Q: What is the target?

A: It is the DNA starvation/stationary phase protection protein from Chengkuizengella, or possibly one domain of it.

Q: The target's sequence is: MTDLRNGLNQLLANLNVMYTKLHNYHWFVTGEHFFELHKASEELYGEVATYIDEVAEKMLACKMVPAATMKEYLQLASIEEAKNGLSAGEMVQSVSNDLTKLIDDLKIGIELADQEKHICISNLLQDILCDFEMELWKLSAYSQKSI

The starting binder, a 69-residue minibinder, is: GKTKEELYAEIYELLKELAKTNSFAARLYELLETQKSFGPEVIMRVFLRRFADKDPRAKKLLEEFEALQ

Predicted structure:
């Protein structure tokens, strides 16, 4: 199951990069919408932490070895680490861009898991997909009001 | 017959074309270009299977792709 393992390891890497990025935004966001964005980033990185653990454990249950070091995550990830000096609106756009990439990657992973009859992995990826689609909708609504 | 290299080139060009107007194909194209996560044959299979009932060219290429296996 080399192709599914590789896809899940990229997902795991992207989740870990996003986890750290969301902490960066949680700590450094400023401005009129501070309380909303401070809370929203914390809620999202809490969900991401749950998904990191669930992806890695389902990989192990299926005899696939998860990437488990920051060096591996940075090498595998397709999303970028946080940049300095972003405005609140730029932080929201950054997360929205990442979620868009992850949603498409999740759709690919779901199709591969279904083709290979990995029902529990497919179900997990579908749950993550639905949550990220809801988050992207919320961030899109916020962006219509922002800078 | 068509060689494996010729077939893969045709699949690549179709994906590149459809990526201009379809976000899922665009993501597959980006992943194929970077080769960071999924192997190229996995990307091609997912692409062809997703579009086989939407584009006759993808259906034909899928049949040829699977015949090489």

What site are we considering?

A: A mostly helical surface, including target residues Asp3 to Gln10 and Lys101 to Gln115. All structures and binding effects here are predictions, with no binder made or tested.

Q: What does L31Y do to the starting design?

A: It is predicted to improve binding greatly and becomes the running best. The starting binder has no reliable placement on the target. Tyr31, in binder helix 2, lies against target Asp104 and Ile108 and hydrogen-bonds to Asp105. A ring with a polar tip may help by serving both nonpolar and acidic neighbors.

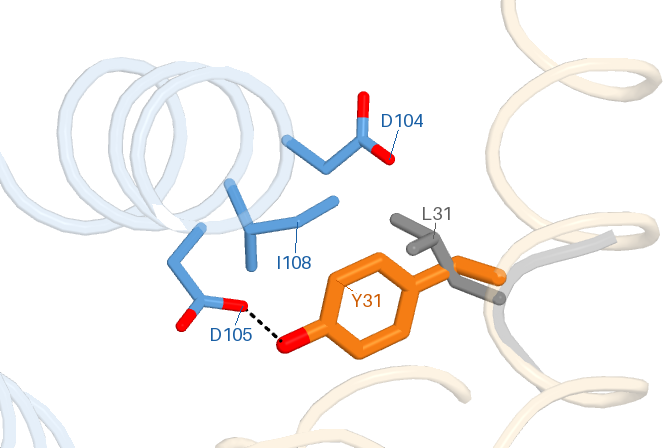
L31Y near target Asp104, Asp105 and Ile108, with the old binder overlaid on the new pose; old side chains are gray, new ones orange and target residues blue. These views use one predicted model apiece and draw its polar contacts as dashes; the description keeps to bonds found in a majority of the models.

Q: What about R27Y+Q35F?

A: This mutant comes out behind in the prediction. Binder Arg27, in helix 2, rests against the like-charged target Lys107, while loop residue Gln35 just grazes Lys101. The aromatic pair removes that charge conflict, yet the binder's placement becomes uncertain, and neither mutation can be singled out.

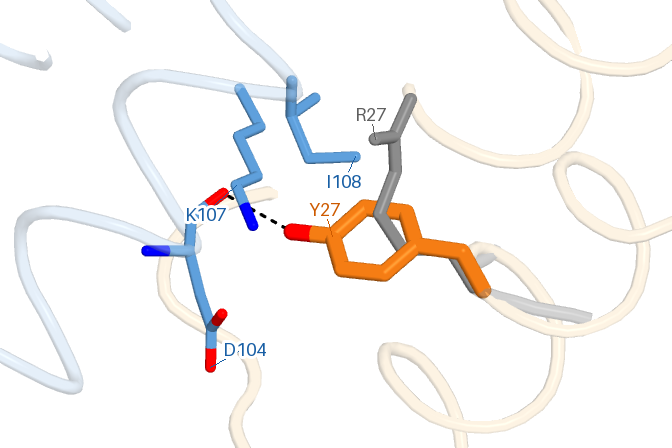
R27Y beside target Asp104, Lys107 and Ile108.

Q: And E63A?

A: The prediction is essentially unchanged, so the running best stays. Neither Glu63 nor Ala63, in binder helix 4, keeps any contact with the target.

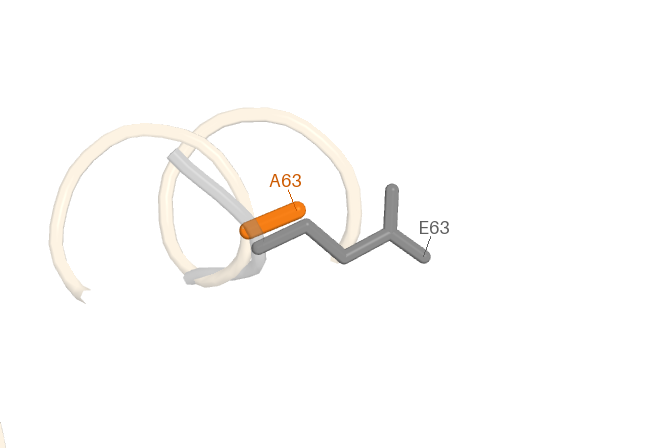
E63A, with no target residue near enough to draw.

Q: How does R49E+R50Y fare?

A: The modelled interface deteriorates sharply. In binder helix 3, Arg49 leans on target Gln115 and Arg50 forms a salt bridge with Glu111, whereas the mutant finds no dependable pose. Removing two positive charges and adding a negative one probably suits this acidic surface poorly.

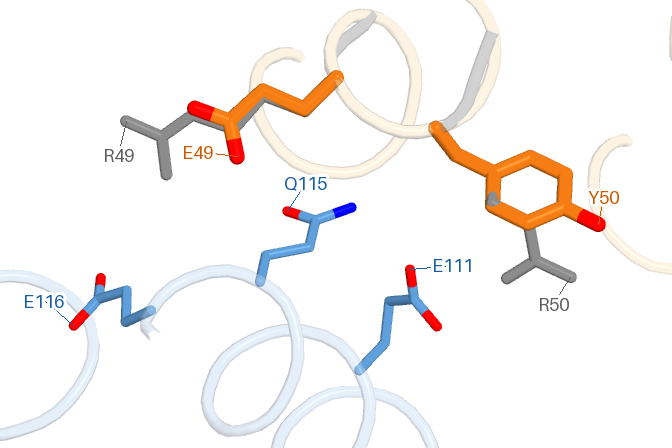
R49E+R50Y overlaid on the earlier pose, near target Glu111, Gln115 and Glu116.

Q: What happens with R27H+Y31H?

A: It comes out ahead in the prediction and is the new running best. Binder His27 lies against target Asp104, Lys107 and Ile108 and hydrogen-bonds to the Asp104 backbone. Being mostly neutral, it plausibly relieves the repulsion between Arg27 and Lys107. Binder His31 keeps the Ile108 contact but gives up the tyrosine's contacts with Asp104 and Asp105. Binder Leu28 now reaches Ile108, and Arg50 settles against Glu111. The gain belongs to the pair.

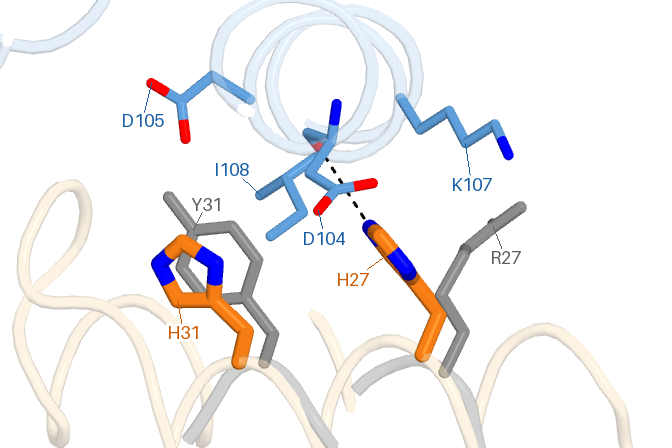
R27H+Y31H among target Asp104, Asp105, Lys107 and Ile108.

Q: What does S37E+V42H do?

A: It is predicted to impair binding severely. Binder Ser37, in a loop, hydrogen-bonds to target Asp105, and Val42, in helix 3, touches Asp3. The mutant can no longer be placed reliably. Glutamate could repel Asp105, and histidine may be too bulky for the valine's space, but these effects are not separated.

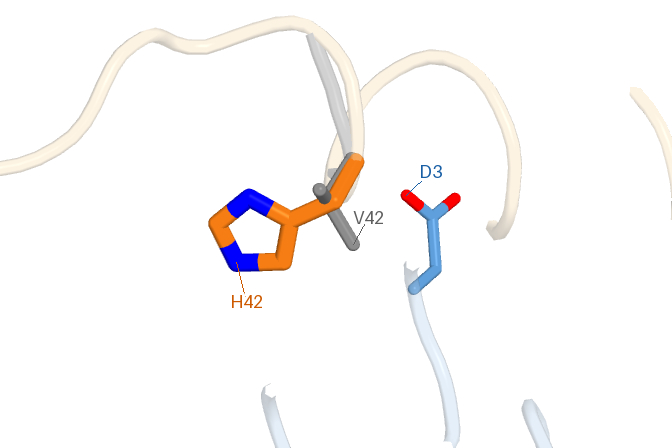
V42H overlaid on the earlier pose, beside target Asp3.

Q: And H31K+R49T?

A: In the prediction it scores far below the running best. Binder Lys31 trades the Ile108 contact for a hydrogen bond to target Gln10 and a salt bridge with Asp105, while the short Thr49 loses Gln115. The pose shifts: binder Phe24 moves from Glu111 toward Asp104 and Lys107, and His27 meets Lys101 but loses Lys107 and its backbone hydrogen bond. The new polar bonds apparently do not compensate for the disrupted fit.

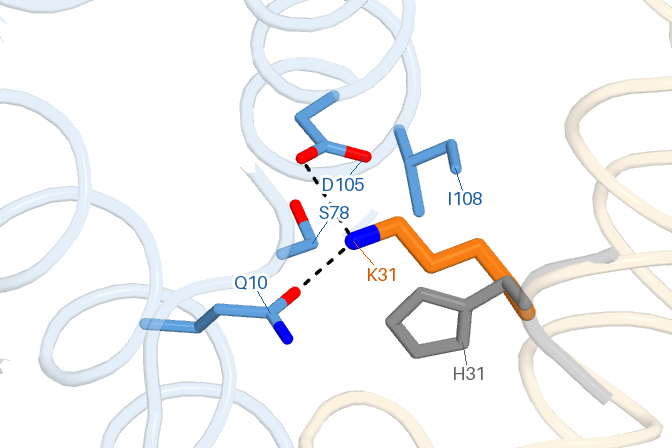
H31K near target Gln10, Ser78, Asp105 and Ile108, with the old binder overlaid on the new pose.

Q: What about R49Y?

A: The modelled interface deteriorates. Binder Tyr49 touches target Gln115 just as arginine does, so the contacts do not explain it. Losing a positive charge near an acidic surface is one possibility.

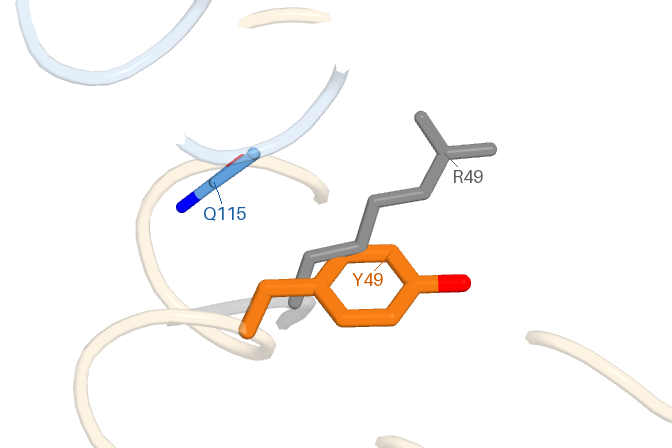
R49Y beside target Gln115.

Q: How does F38Y+I43L fare?

A: It falls far behind in the prediction. Binder Phe38, in the loop, sits against target Gly7, Asp105 and Ile108, and Ile43, in helix 3, also meets Ile108. Both swaps look conservative, yet the pose becomes unreliable. This spot may be too snug for an added hydroxyl or a differently branched side chain.

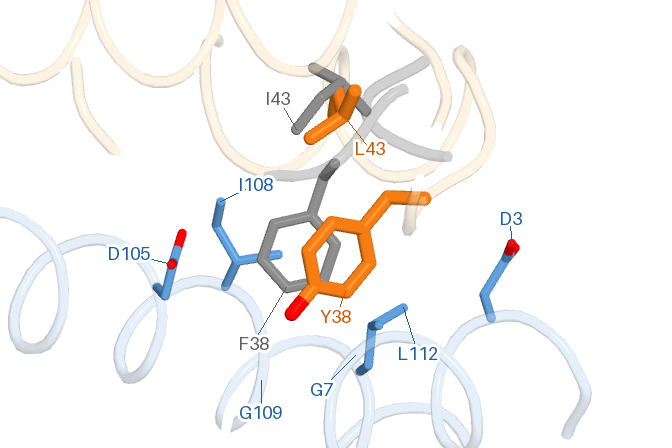
F38Y+I43L near target Asp3, Gly7, Asp105, Ile108, Gly109 and Leu112.

Q: What happens with H27L+A58V?

A: The modelled interface improves, and both mutations enter the running best. Binder Leu27 loses the backbone hydrogen bond but still covers target Asp104, Lys107 and Ile108, and Phe24 gains contact with Ile108. Leucine plausibly suits that isoleucine and the carbon stretch of the lysine. Position 58, in helix 4, has no lasting target contact as alanine or valine, which makes Leu27 the likelier contributor, though it is not isolated.

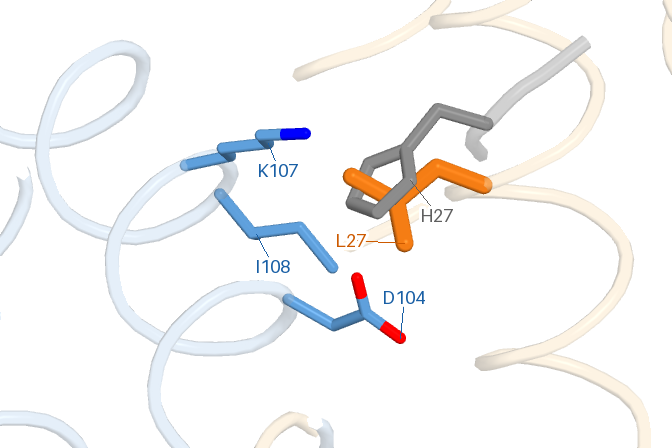
H27L beside target Asp104, Lys107 and Ile108.

Q: And H31Y+K36R?

A: Predicted binding is heavily impaired. Binder Tyr31 keeps target Ile108, adds Asp104, and hydrogen-bonds to both the side chain and backbone of Asp105. In the loop, Arg36 brushes Lys101 and Asp104, where lysine brushes only Lys101. Binder Ser37 loses its contact with Gln10, which may mean the loop is displaced.

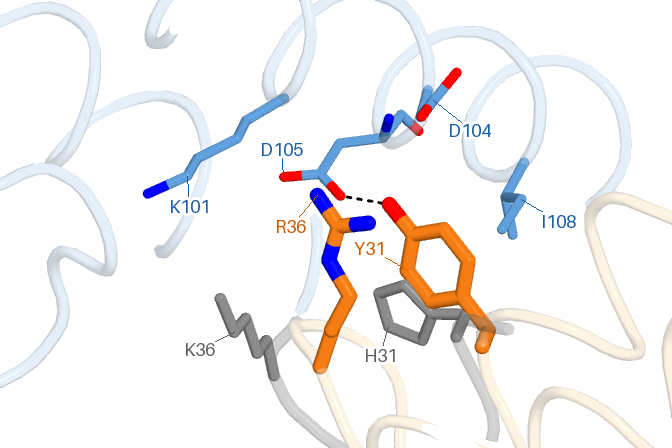
H31Y+K36R near target Lys101, Asp104, Asp105 and Ile108.

Q: What does L27I+R45M do?

A: It scores below the running best in the prediction. Binder Ile27 keeps target Asp104 and Ile108 but loses Lys107, which Phe24 picks up. In helix 3, Met45 gives up arginine's salt bridge with Asp3 and only skims Leu112 and Gln115. The backbones of binder Lys36 and Ser37 gain hydrogen bonds to Gln10, although Ser37 no longer nestles against it. Either the lost charge pair or isoleucine's different shape could be the cost.

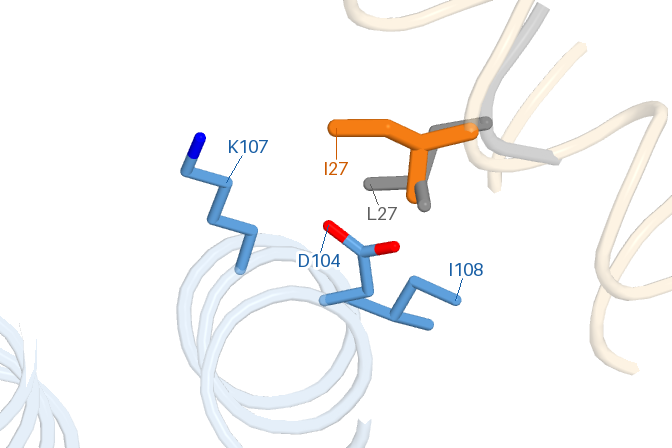
L27I beside target Asp104, Lys107 and Ile108.

Q: What about L27M+R50K?

A: This pair comes out behind in the prediction. Binder Met27 touches the same target residues as leucine, and Lys50 preserves the salt bridge with Glu111. However, binder Phe24 moves from Ile108 to Lys107. That may loosen the nonpolar center of the interface, though either mutation could be responsible.

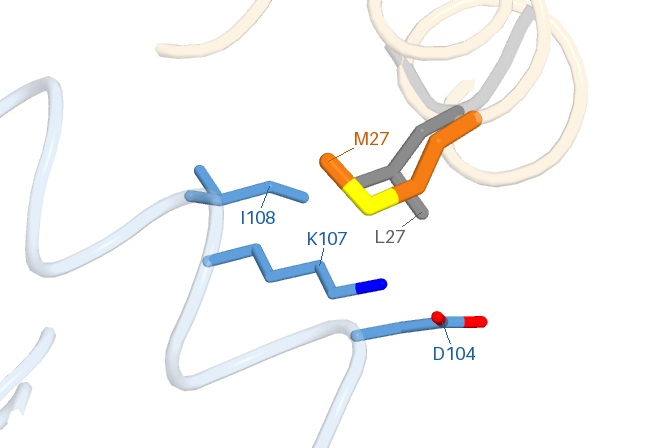
L27M beside target Asp104, Lys107 and Ile108.

Q: How does H31Y fare alone?

A: The modelled interface deteriorates greatly, so tyrosine is costly here even without K36R. Compared with histidine, binder Tyr31 adds contact with target Asp104 and a hydrogen bond to Asp105 while keeping Ile108, so the contacts do not explain the drop. Tyrosine beats leucine in the starting design but trails histidine in this one, where position 27 is leucine. Its value may depend on its neighbors.

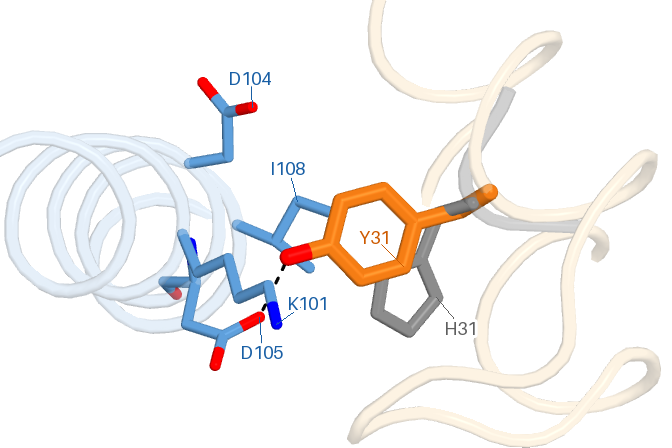
H31Y near target Lys101, Asp104, Asp105 and Ile108.

Q: And N22D?

A: Predicted binding stays about level, and the mutation is not kept. This binder loop position makes no consistent target contact as asparagine or aspartate.

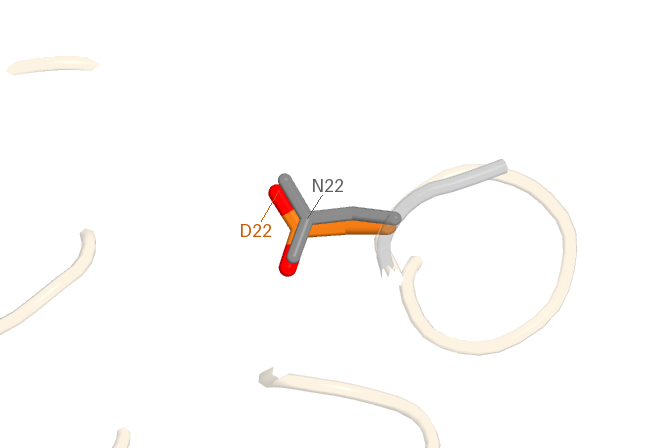
N22D, with no target residue within drawing range.

Q: What happens with T3S+R49K?

A: The prediction hardly moves, leaving the running best in place. Binder position 3, in a loop, stays clear of the target either way. Lys49 retains the contact with target Gln115, which fits the idea that a long, positive side chain suits this position.

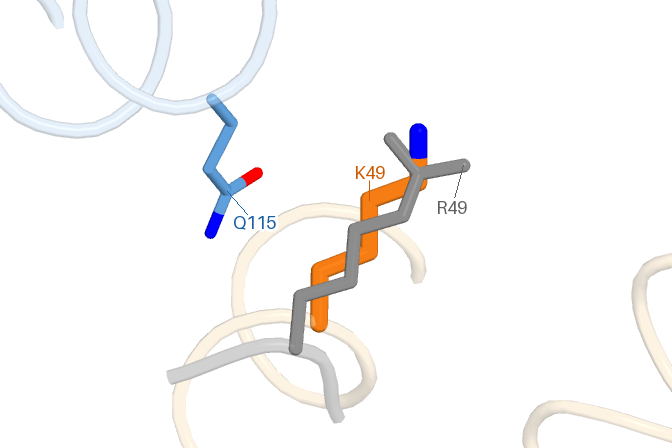
R49K beside target Gln115.

Q: What does F24Y+R50G do?

A: It is predicted to impair binding badly. Binder Phe24, in helix 2, lies against target Ile108 and Glu111, and Arg50 pairs with Glu111. The mutant has no trustworthy pose. Glycine removes the salt bridge and may destabilize helix 3, while tyrosine brings a hydroxyl to a partly nonpolar contact, so either could matter.

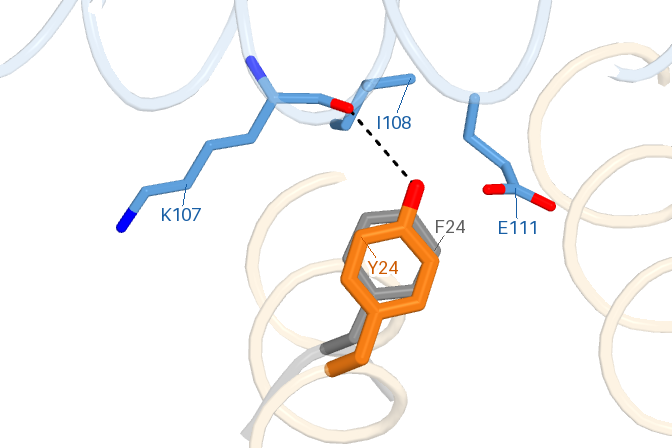
F24Y near target Lys107, Ile108 and Glu111.

Q: Which design is best overall?

A: The one reached with H27L+A58V, which differs from the start by R27L+L31H+A58V. It scores far above the start in the prediction, with a confidently modelled interface.

Its sequence is: GKTKEELYAEIYELLKELAKTNSFAALLYEHLETQKSFGPEVIMRVFLRRFADKDPRVKKLLEEFEALQ

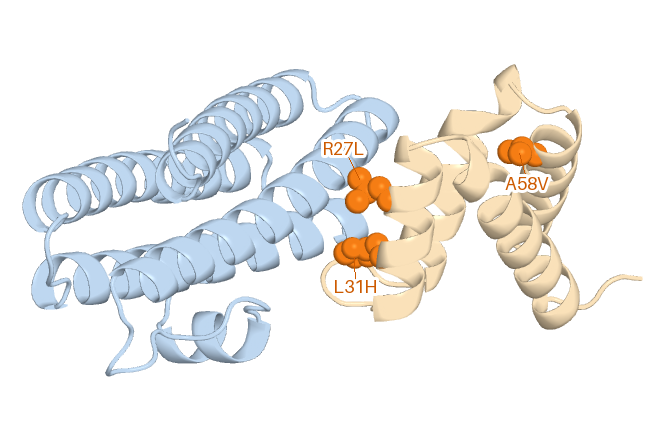
The final complex, with the target pale blue, the binder pale orange and side chains that differ from the start as orange spheres.

Q: What does this target want from a binder?

A: The predictions favor a mostly nonpolar cluster around target Ile108, formed by binder Phe24, Leu27, Leu28, His31, Phe38 and Ile43. Leucine is the preferred choice at 27, beside target Lys107, and in that setting histidine beats tyrosine at 31. Binder Val46 extends the surface over Glu111 and Leu112, with a backbone hydrogen bond to Gln115.

Around this cluster, they favor positive side chains: binder Arg45 for target Asp3, Arg50 for Glu111, and arginine or lysine at 49 for Gln115. Small residues complete the fit, with binder Ser37 bonding to Asp105 and Val42 touching Asp3.

They disfavor removing those positive charges, placing acids near the target's acids, and adding hydroxyls to Phe24 or Phe38, although this evidence comes mostly from paired mutations. Extra hydrogen bonds are no guarantee of better predicted binding, and the changes at binder positions 3, 22 and 63 make little difference.